Biochemist: The target is the co-chaperone DjlA N-terminal domain-containing protein from the FCB group, possibly just one domain of it.

Target sequence: MNRDEGTRKQASPVELAALLADAVCVPGIGEKEAVGQLAAALQVQEEAISEELLYLRAFAIDFAVLMSLGDSPEKDQILSRYYEHWERIDGEAEGTLAILEQRLRDYAAIVGDVEPGHGGLARQLGIALAARCGVDAGPEAGELMIFGARLFAALFDEVSGLLTEVEIVLLEEQ

Starting minibinder, 70 residues: MSERQREFLALALRMHVALGLLQSDPDLDDPDERREFREYLREAFKNFLRRNYGVDDEDEQDELFDEFYP

Computed backbone of the complex, before any changes:
């Protein structure tokens, strides 16, 4: 395995948490346009969709870190610093952290209910995203579900890949 | 900036690229879409450098971006 051959890509939990927070907070170039089109088609506010996508990205990252690192000091240090960035977000929109905590619980419950070894986790999370956006039935509801499912799956894969490419250098307690 | 930090910045830019492609699906054979995508990445990376590495000089930011995304 390349990551074990001399530890060529070292990273601290501070550096990793900063990068992961960007993945949550900085929407991609096409997200604004895609959200605008979905919002118009579904007759919902763009901000409602963008806010729920923010929480889904946050969960995808949290879950990917947990699945990659397990119950470990590395996971603890990364996620502790990662959630410090969320305090900055909460300062910009009061109450966001409380909503995030509720969404993390909601998405985690879905993970616990999905049968292992079969597809559908990303699909179930996409369905939950659409429900949180208040989306009624219609063809455009399916597009939002698929958008969420793809976002979750791909972000999970990118974070998992990142964590296989680095040697995590734990912070000293002193 | 240390060699280790530069290696991490290259990895960080790769993640920004992957996220950008995920969320936008640009036609990178189209010069206008390629330029727009590059400028999006430039701004995201410059903000990351400023916020997390204290690189405040815009010329230095642009030089680093051009090095990692030629």

How does it sit?

Structural biologist: Its first helix lies across target Leu19 and Leu162, with salt bridges to target Glu15 and Glu165. Its second helix covers target Ala18, Asp22 and the loop around Ile29. Every structure and outcome here comes from prediction, with nothing measured.

Biochemist: With that as the reference, is Met15→Leu + Arg51→Tyr a stronger or weaker binder? Met15 packs on target Leu19, and Arg51 pairs with target Asp22, near target Arg88.

Structural biologist: Much weaker, by prediction, with no reliable binding mode. Tyrosine cannot keep the salt bridge, which may matter, but leucine could share the blame.

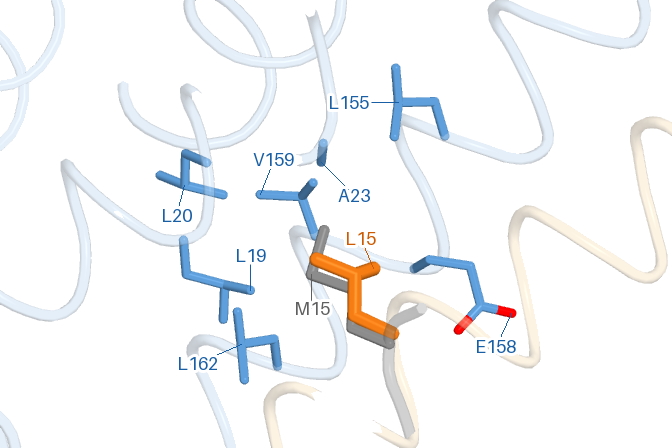
Met15→Leu near target Leu19, Glu158 and Leu162, with the old side chain gray, the new one orange and target residues blue. Here and below, any dashes link polar atoms that lie close in one sampled model; the text follows the consensus of the predictions, so the two can differ.

Biochemist: Tyr53 hydrogen-bonds to target Glu15. Does Tyr53→Phe improve binding?

Structural biologist: No, predicted binding stays about the same, so we keep the reference. The ring rests against target Glu15, suggesting the hydroxyl is dispensable. Elsewhere, binder Leu19 reaches target Glu158, while binder Glu36 and Phe37 leave target Ile29.

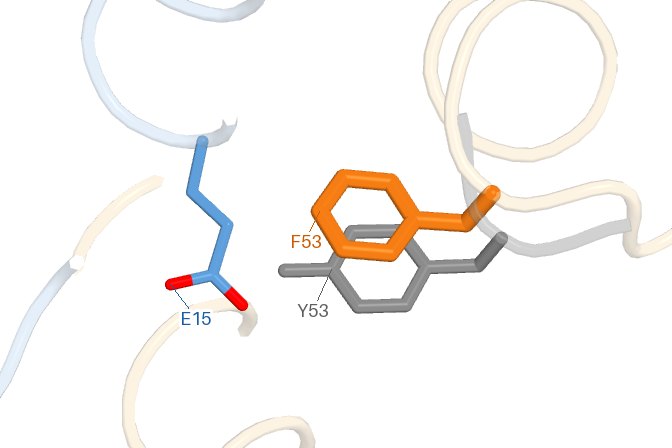
Tyr53→Phe beside target Glu15.

Biochemist: How would you classify Arg4→Lys + Gly20→Phe + Tyr40→Lys? Arg4 engages target Glu15 and the Gln10 backbone. Gly20 grazes target Ile29, and Tyr40 lies on that loop, hydrogen-bonding to the Pro27 backbone.

Structural biologist: Predicted binding decreases, and the placement becomes uncertain. Losing the tyrosine ring, crowding the loop with phenylalanine or altering the arginine's hydrogen bonding could each contribute.

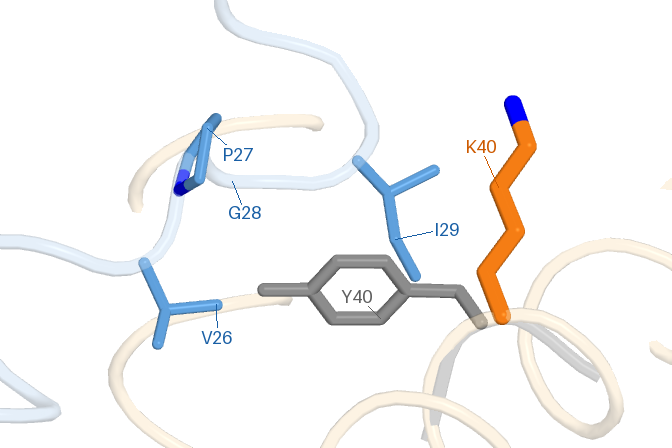
Tyr40→Lys beside the target loop from Val26 to Ile29.

Biochemist: Does Arg4→Ile + Phe8→Leu enhance affinity? Arg4 has those polar contacts, and Phe8 sits among target Ala11, Glu15, Leu16 and Leu19.

Structural biologist: No, predicted affinity is greatly diminished, without a dependable pose. Isoleucine cannot form a salt bridge, and leucine probably fills the hydrophobic patch less fully.

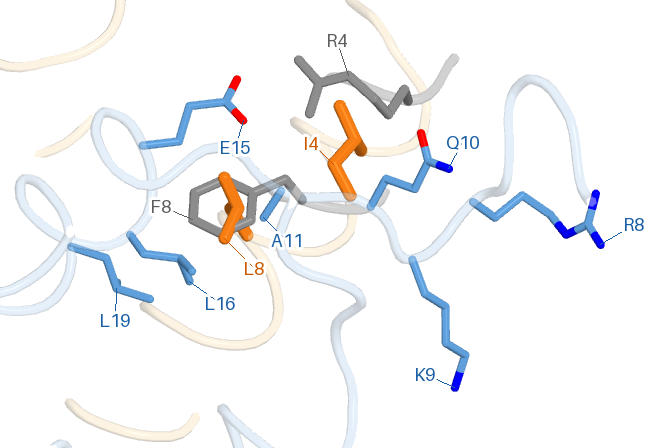
Arg4→Ile + Phe8→Leu near target Gln10, Ala11, Glu15, Leu16 and Leu19.

Biochemist: Is Arg51→Phe alone, at the contact with target Asp22, an upgrade?

Structural biologist: It's predicted to be a big downgrade, with no convincing fit. The cost belongs to this position: I infer that target Asp22 favors a positive neighbor over an aromatic one, despite target Arg88 nearby. That could also explain the tyrosine mutant.

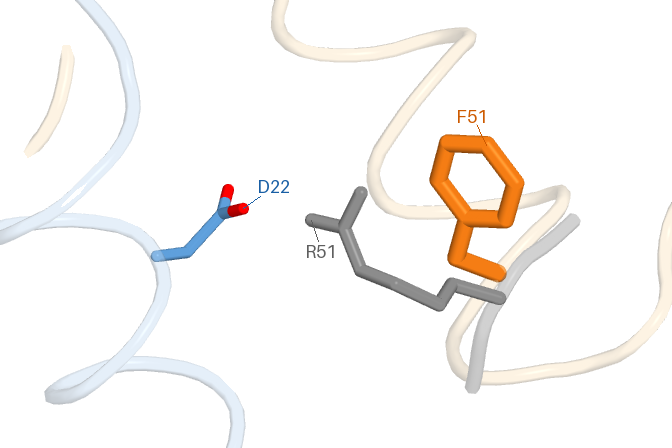
Arg51→Phe beside target Asp22.

Biochemist: Glu7 only brushes target Lys9, while Arg14 pairs with target Glu165. Your verdict on Glu7→Gln + Arg14→Met?

Structural biologist: Far looser in the prediction, and the complex is poorly defined. Both mutations remove a charge facing an opposite one. The salt bridge looks the likelier loss, but neither is isolated.

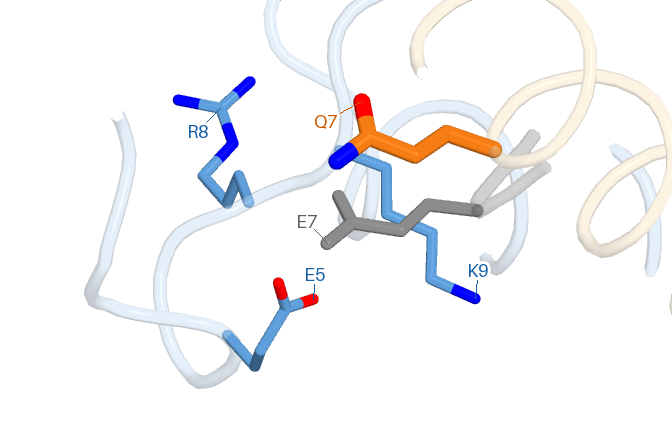
Glu7→Gln near target Glu5, Arg8 and Lys9.

Biochemist: Leu11 touches target Leu162, and Phe48 covers target Ala18, Leu19 and Asp22. Is Leu11→Pro + Phe48→Arg stronger or weaker?

Structural biologist: It's computed to be much weaker, with no trustworthy orientation. Proline tends to disrupt helices, and arginine brings charge to a largely nonpolar patch. Either could be enough.

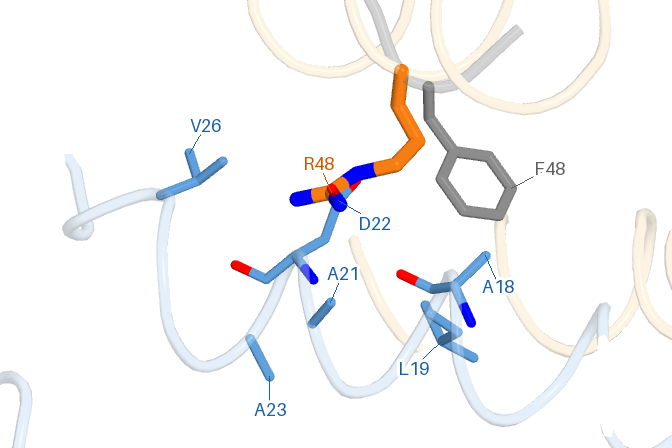
Phe48→Arg near target Ala18, Leu19 and Asp22, with the mutant overlaid on the reference's pose.

Biochemist: Does Phe8→Tyr + Gln23→Ser + Tyr40→Met help? Phe8 and Tyr40 sit as before, and Gln23 hydrogen-bonds to target Glu31 and the Gly28 backbone.

Structural biologist: No, it's expected to bind far worse, and its position is unresolved. A hydroxyl may be unwelcome beside the target's leucines, serine has less reach, and methionine cannot keep the hydrogen bond to target Pro27.

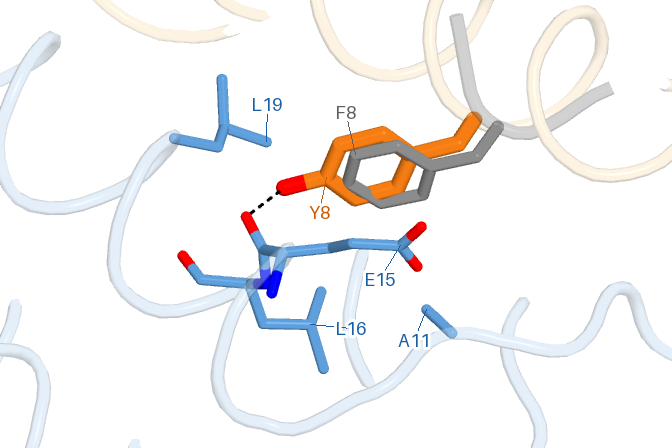
Phe8→Tyr among target Ala11, Glu15, Leu16 and Leu19.

Biochemist: What is the effect of Glu7→Asp, at that glancing contact with target Lys9?

Structural biologist: Modelled binding decreases, and no pose is convincing. The charge is kept and the original contact is marginal, so the contacts don't explain it.

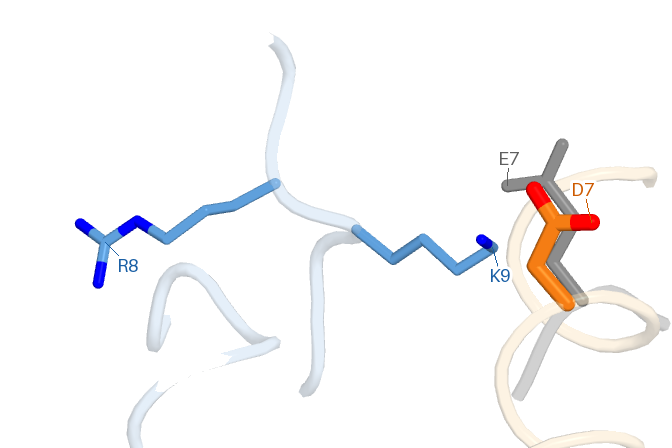
Glu7→Asp near target Arg8 and Lys9.

Biochemist: Does Leu11→Lys + Tyr40→Phe raise affinity? Those residues meet target Leu162 and the Pro27 loop, respectively.

Structural biologist: No, computed affinity falls sharply, leaving the arrangement uncertain. Lysine puts charge at a hydrophobic contact, and phenylalanine lacks the hydroxyl for hydrogen bonding. I can't separate their effects.

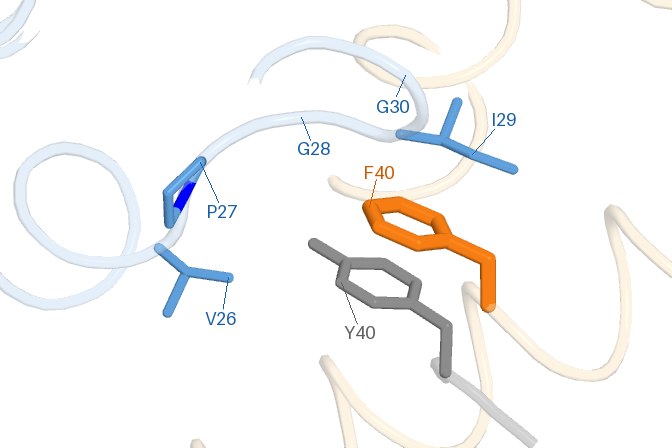
Tyr40→Phe beside the target loop from Val26 to Gly30.

Biochemist: Is Leu22→Phe + Asp25→Gly + Ala44→Ile an upgrade? Leu22 touches target Ala154; the other two have no consistent partner.

Structural biologist: Yes, a predicted upgrade, and it becomes the reference. Phe22 spans target Arg150 and Ala154, Ile44 reaches target Val26, and Gly25 makes no steady contact. Binder His16 trades its hydrogen bond to target Asp22 for packing. The larger hydrophobic side chains plausibly fill spare room, though glycine may also let the binder's loop adjust.

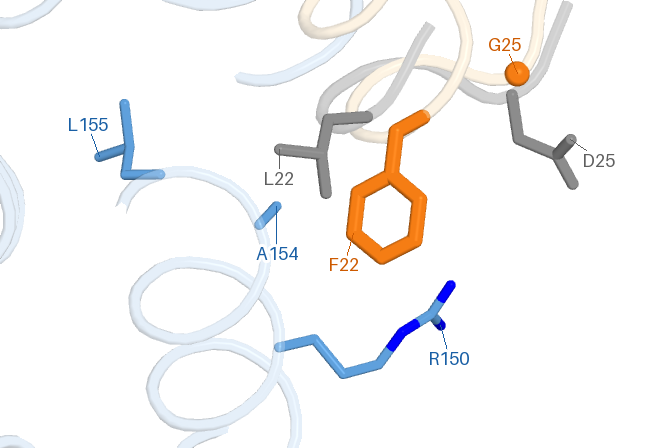
Leu22→Phe + Asp25→Gly near target Arg150, Ala154 and Leu155.

Biochemist: Tighter, looser or the same for Leu11→Trp + Gln23→Gly + Arg51→Lys? In this reference, Leu11 meets target Leu162 and Glu165, Gln23 meets target Leu151, and Arg51 lies near target Arg88.

Structural biologist: Looser, the prediction says. Trp11 adds target Lys9 and Val166 and hydrogen-bonds to Glu165, while Lys51 pairs with target Asp22. Gly23 loses its contact, though. That loss or extra loop flexibility may outweigh the gains, or tryptophan may simply fit awkwardly.

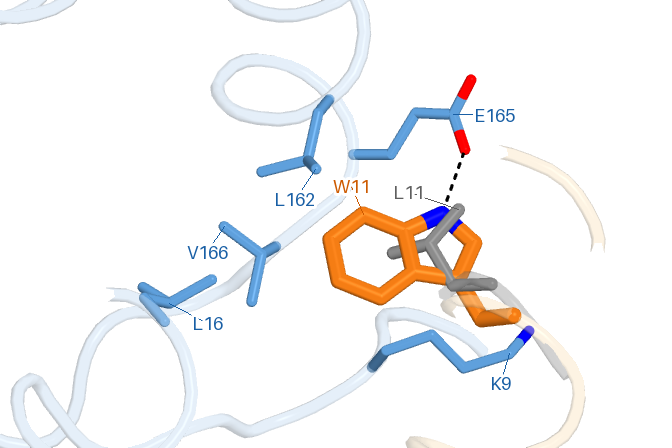
Leu11→Trp among target Lys9, Leu162, Glu165 and Val166.

Biochemist: Is Arg4→His + Met15→Tyr + Ser24→Tyr stronger or weaker? Arg4 still engages target Gln10 and Glu15, Met15 lies on target Leu19 and Glu158, and Ser24 touches target Ile29.

Structural biologist: Weaker, as modelled. His4 hydrogen-bonds to target Glu15 but gives up the salt bridge and target Gln10. Tyr15 leaves target Leu19 and hydrogen-bonds to target Glu165 and the Leu162 backbone, while Tyr24 stays on target Ile29. The new bonds apparently fail to repay the losses.

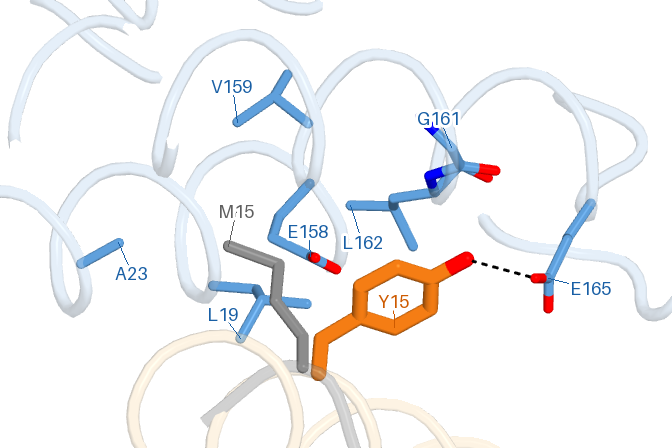
Met15→Tyr near target Leu19, Glu158, Leu162 and Glu165.

Biochemist: Glu7 now packs against target Lys9. Does Glu7→Asp improve binding on this background?

Structural biologist: Yes, predicted binding goes up, making this the reference. Asp7 forms a salt bridge with target Lys9, although binder Arg4 loses its hydrogen bond to target Gln10. The same mutation hurt earlier, so perhaps the shorter acid suits only the adjusted interface.

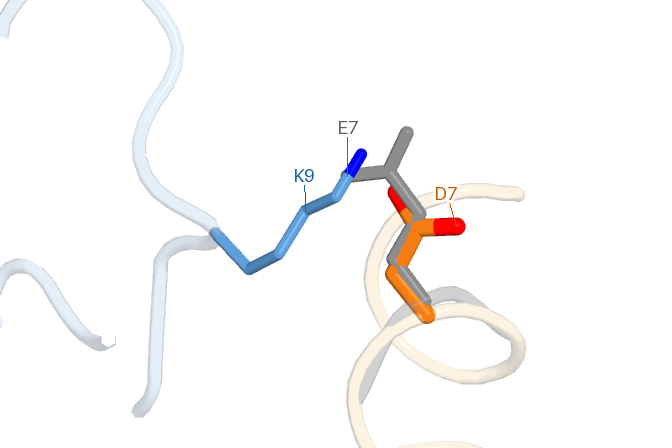
Glu7→Asp beside target Lys9.

Biochemist: How do you classify His16→Met + Leu21→Arg? His16 rests on target Asp22, and Leu21 has no regular target contact.

Structural biologist: Computed binding increases, and both mutations carry forward. Met16 packs on target Ala23, while Arg21 finds no lasting partner. Binder Leu11 and Met15 gain contact with target Leu162, and Met15 also with Glu158. Better nonpolar packing may be responsible, since the gain comes despite losing the Asp7 salt bridge and the Tyr53 hydrogen bond.

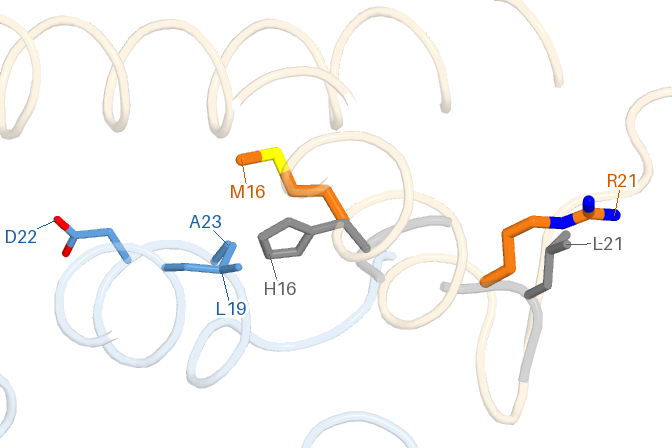
His16→Met + Leu21→Arg, with target Leu19, Asp22 and Ala23.

Biochemist: Does Gln23→Phe + Ile44→Ala enhance affinity? Gln23 now packs on target Phe147 and hydrogen-bonds to its backbone; Ile44 touches target Val26.

Structural biologist: No, expected affinity is greatly diminished. Phe23 touches target Glu31, Arg57, Phe147 and Leu151 but cannot keep the hydrogen bond, and Ala44 loses its contact. Binder Met15, Met16 and Leu19 also lose packing. The ring may displace the first helix, or the gap left by isoleucine may be the problem.

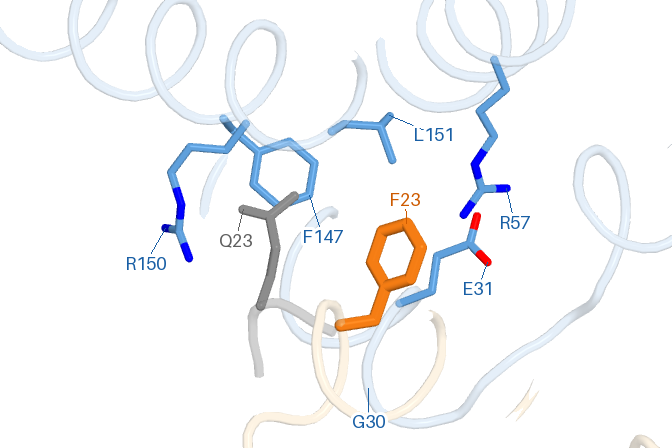
Gln23→Phe among target Glu31, Arg57, Phe147 and Leu151.

Biochemist: Is Tyr53→Phe + Gln61→Arg an upgrade? Tyr53 now just skims target Glu15, and Gln61, in the third helix, has no stable target contact.

Structural biologist: Yes, it's predicted to be one, and it becomes the reference. Phe53 also skims target Glu15, and Arg61 stays out of steady contact. Binder Arg4 regains packing on target Gln10, while binder Met15 leaves target Leu19. These shifts hardly explain the gain, and Tyr53→Phe alone was neutral earlier.

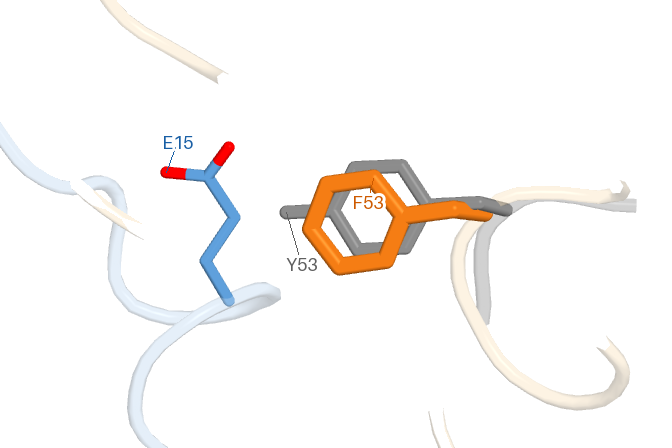
Tyr53→Phe next to target Glu15.

Biochemist: Which design comes out best overall?

Structural biologist: That last one, predicted to bind far better than the start, with a confidently modelled interface. It carries Glu7→Asp + His16→Met + Leu21→Arg + Leu22→Phe + Asp25→Gly + Ala44→Ile + Tyr53→Phe + Gln61→Arg.

Final sequence: MSERQRDFLALALRMMVALGRFQSGPDLDDPDERREFREYLREIFKNFLRRNFGVDDEDERDELFDEFYP

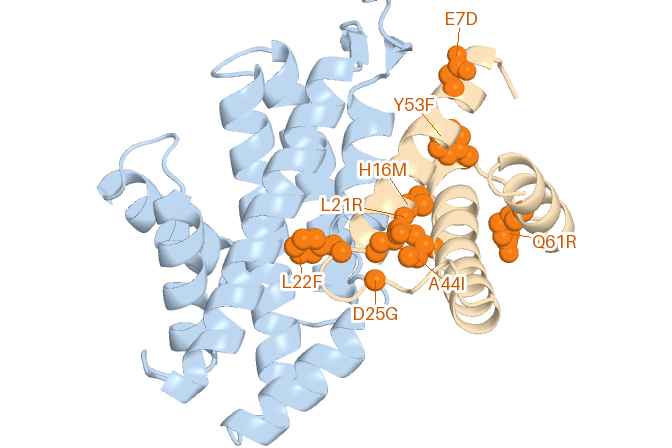
The final complex, target pale blue and binder pale orange, with side chains that differ from the start as orange spheres.

Biochemist: So what does this target want from a binder?

Structural biologist: The predictions favor a hydrophobic center. Binder Phe8, Met16 and Phe48 cover the target helix bearing Leu19 and Ala23, binder Leu11 and Met15 meet target Leu162, and binder Leu19 lies between target Val24 and Leu155. Binder Phe22 and Ile44 extend that surface to target Ala154 and Val26.

Around it, they favor matched polar groups: binder Arg4, Arg14 and Arg51 opposite target Glu15, Glu165 and Asp22, and binder Gln23 and Tyr40 hydrogen-bonding to the target backbone. Aspartate at binder position 7 helps only in the right context.

They argue most directly against an aromatic at binder position 51. Less certainly, since those mutations came in groups, they discourage charge or proline in the hydrophobic center, shrinking Phe8 or Ile44, and trading salt bridges or backbone hydrogen bonds for bulk.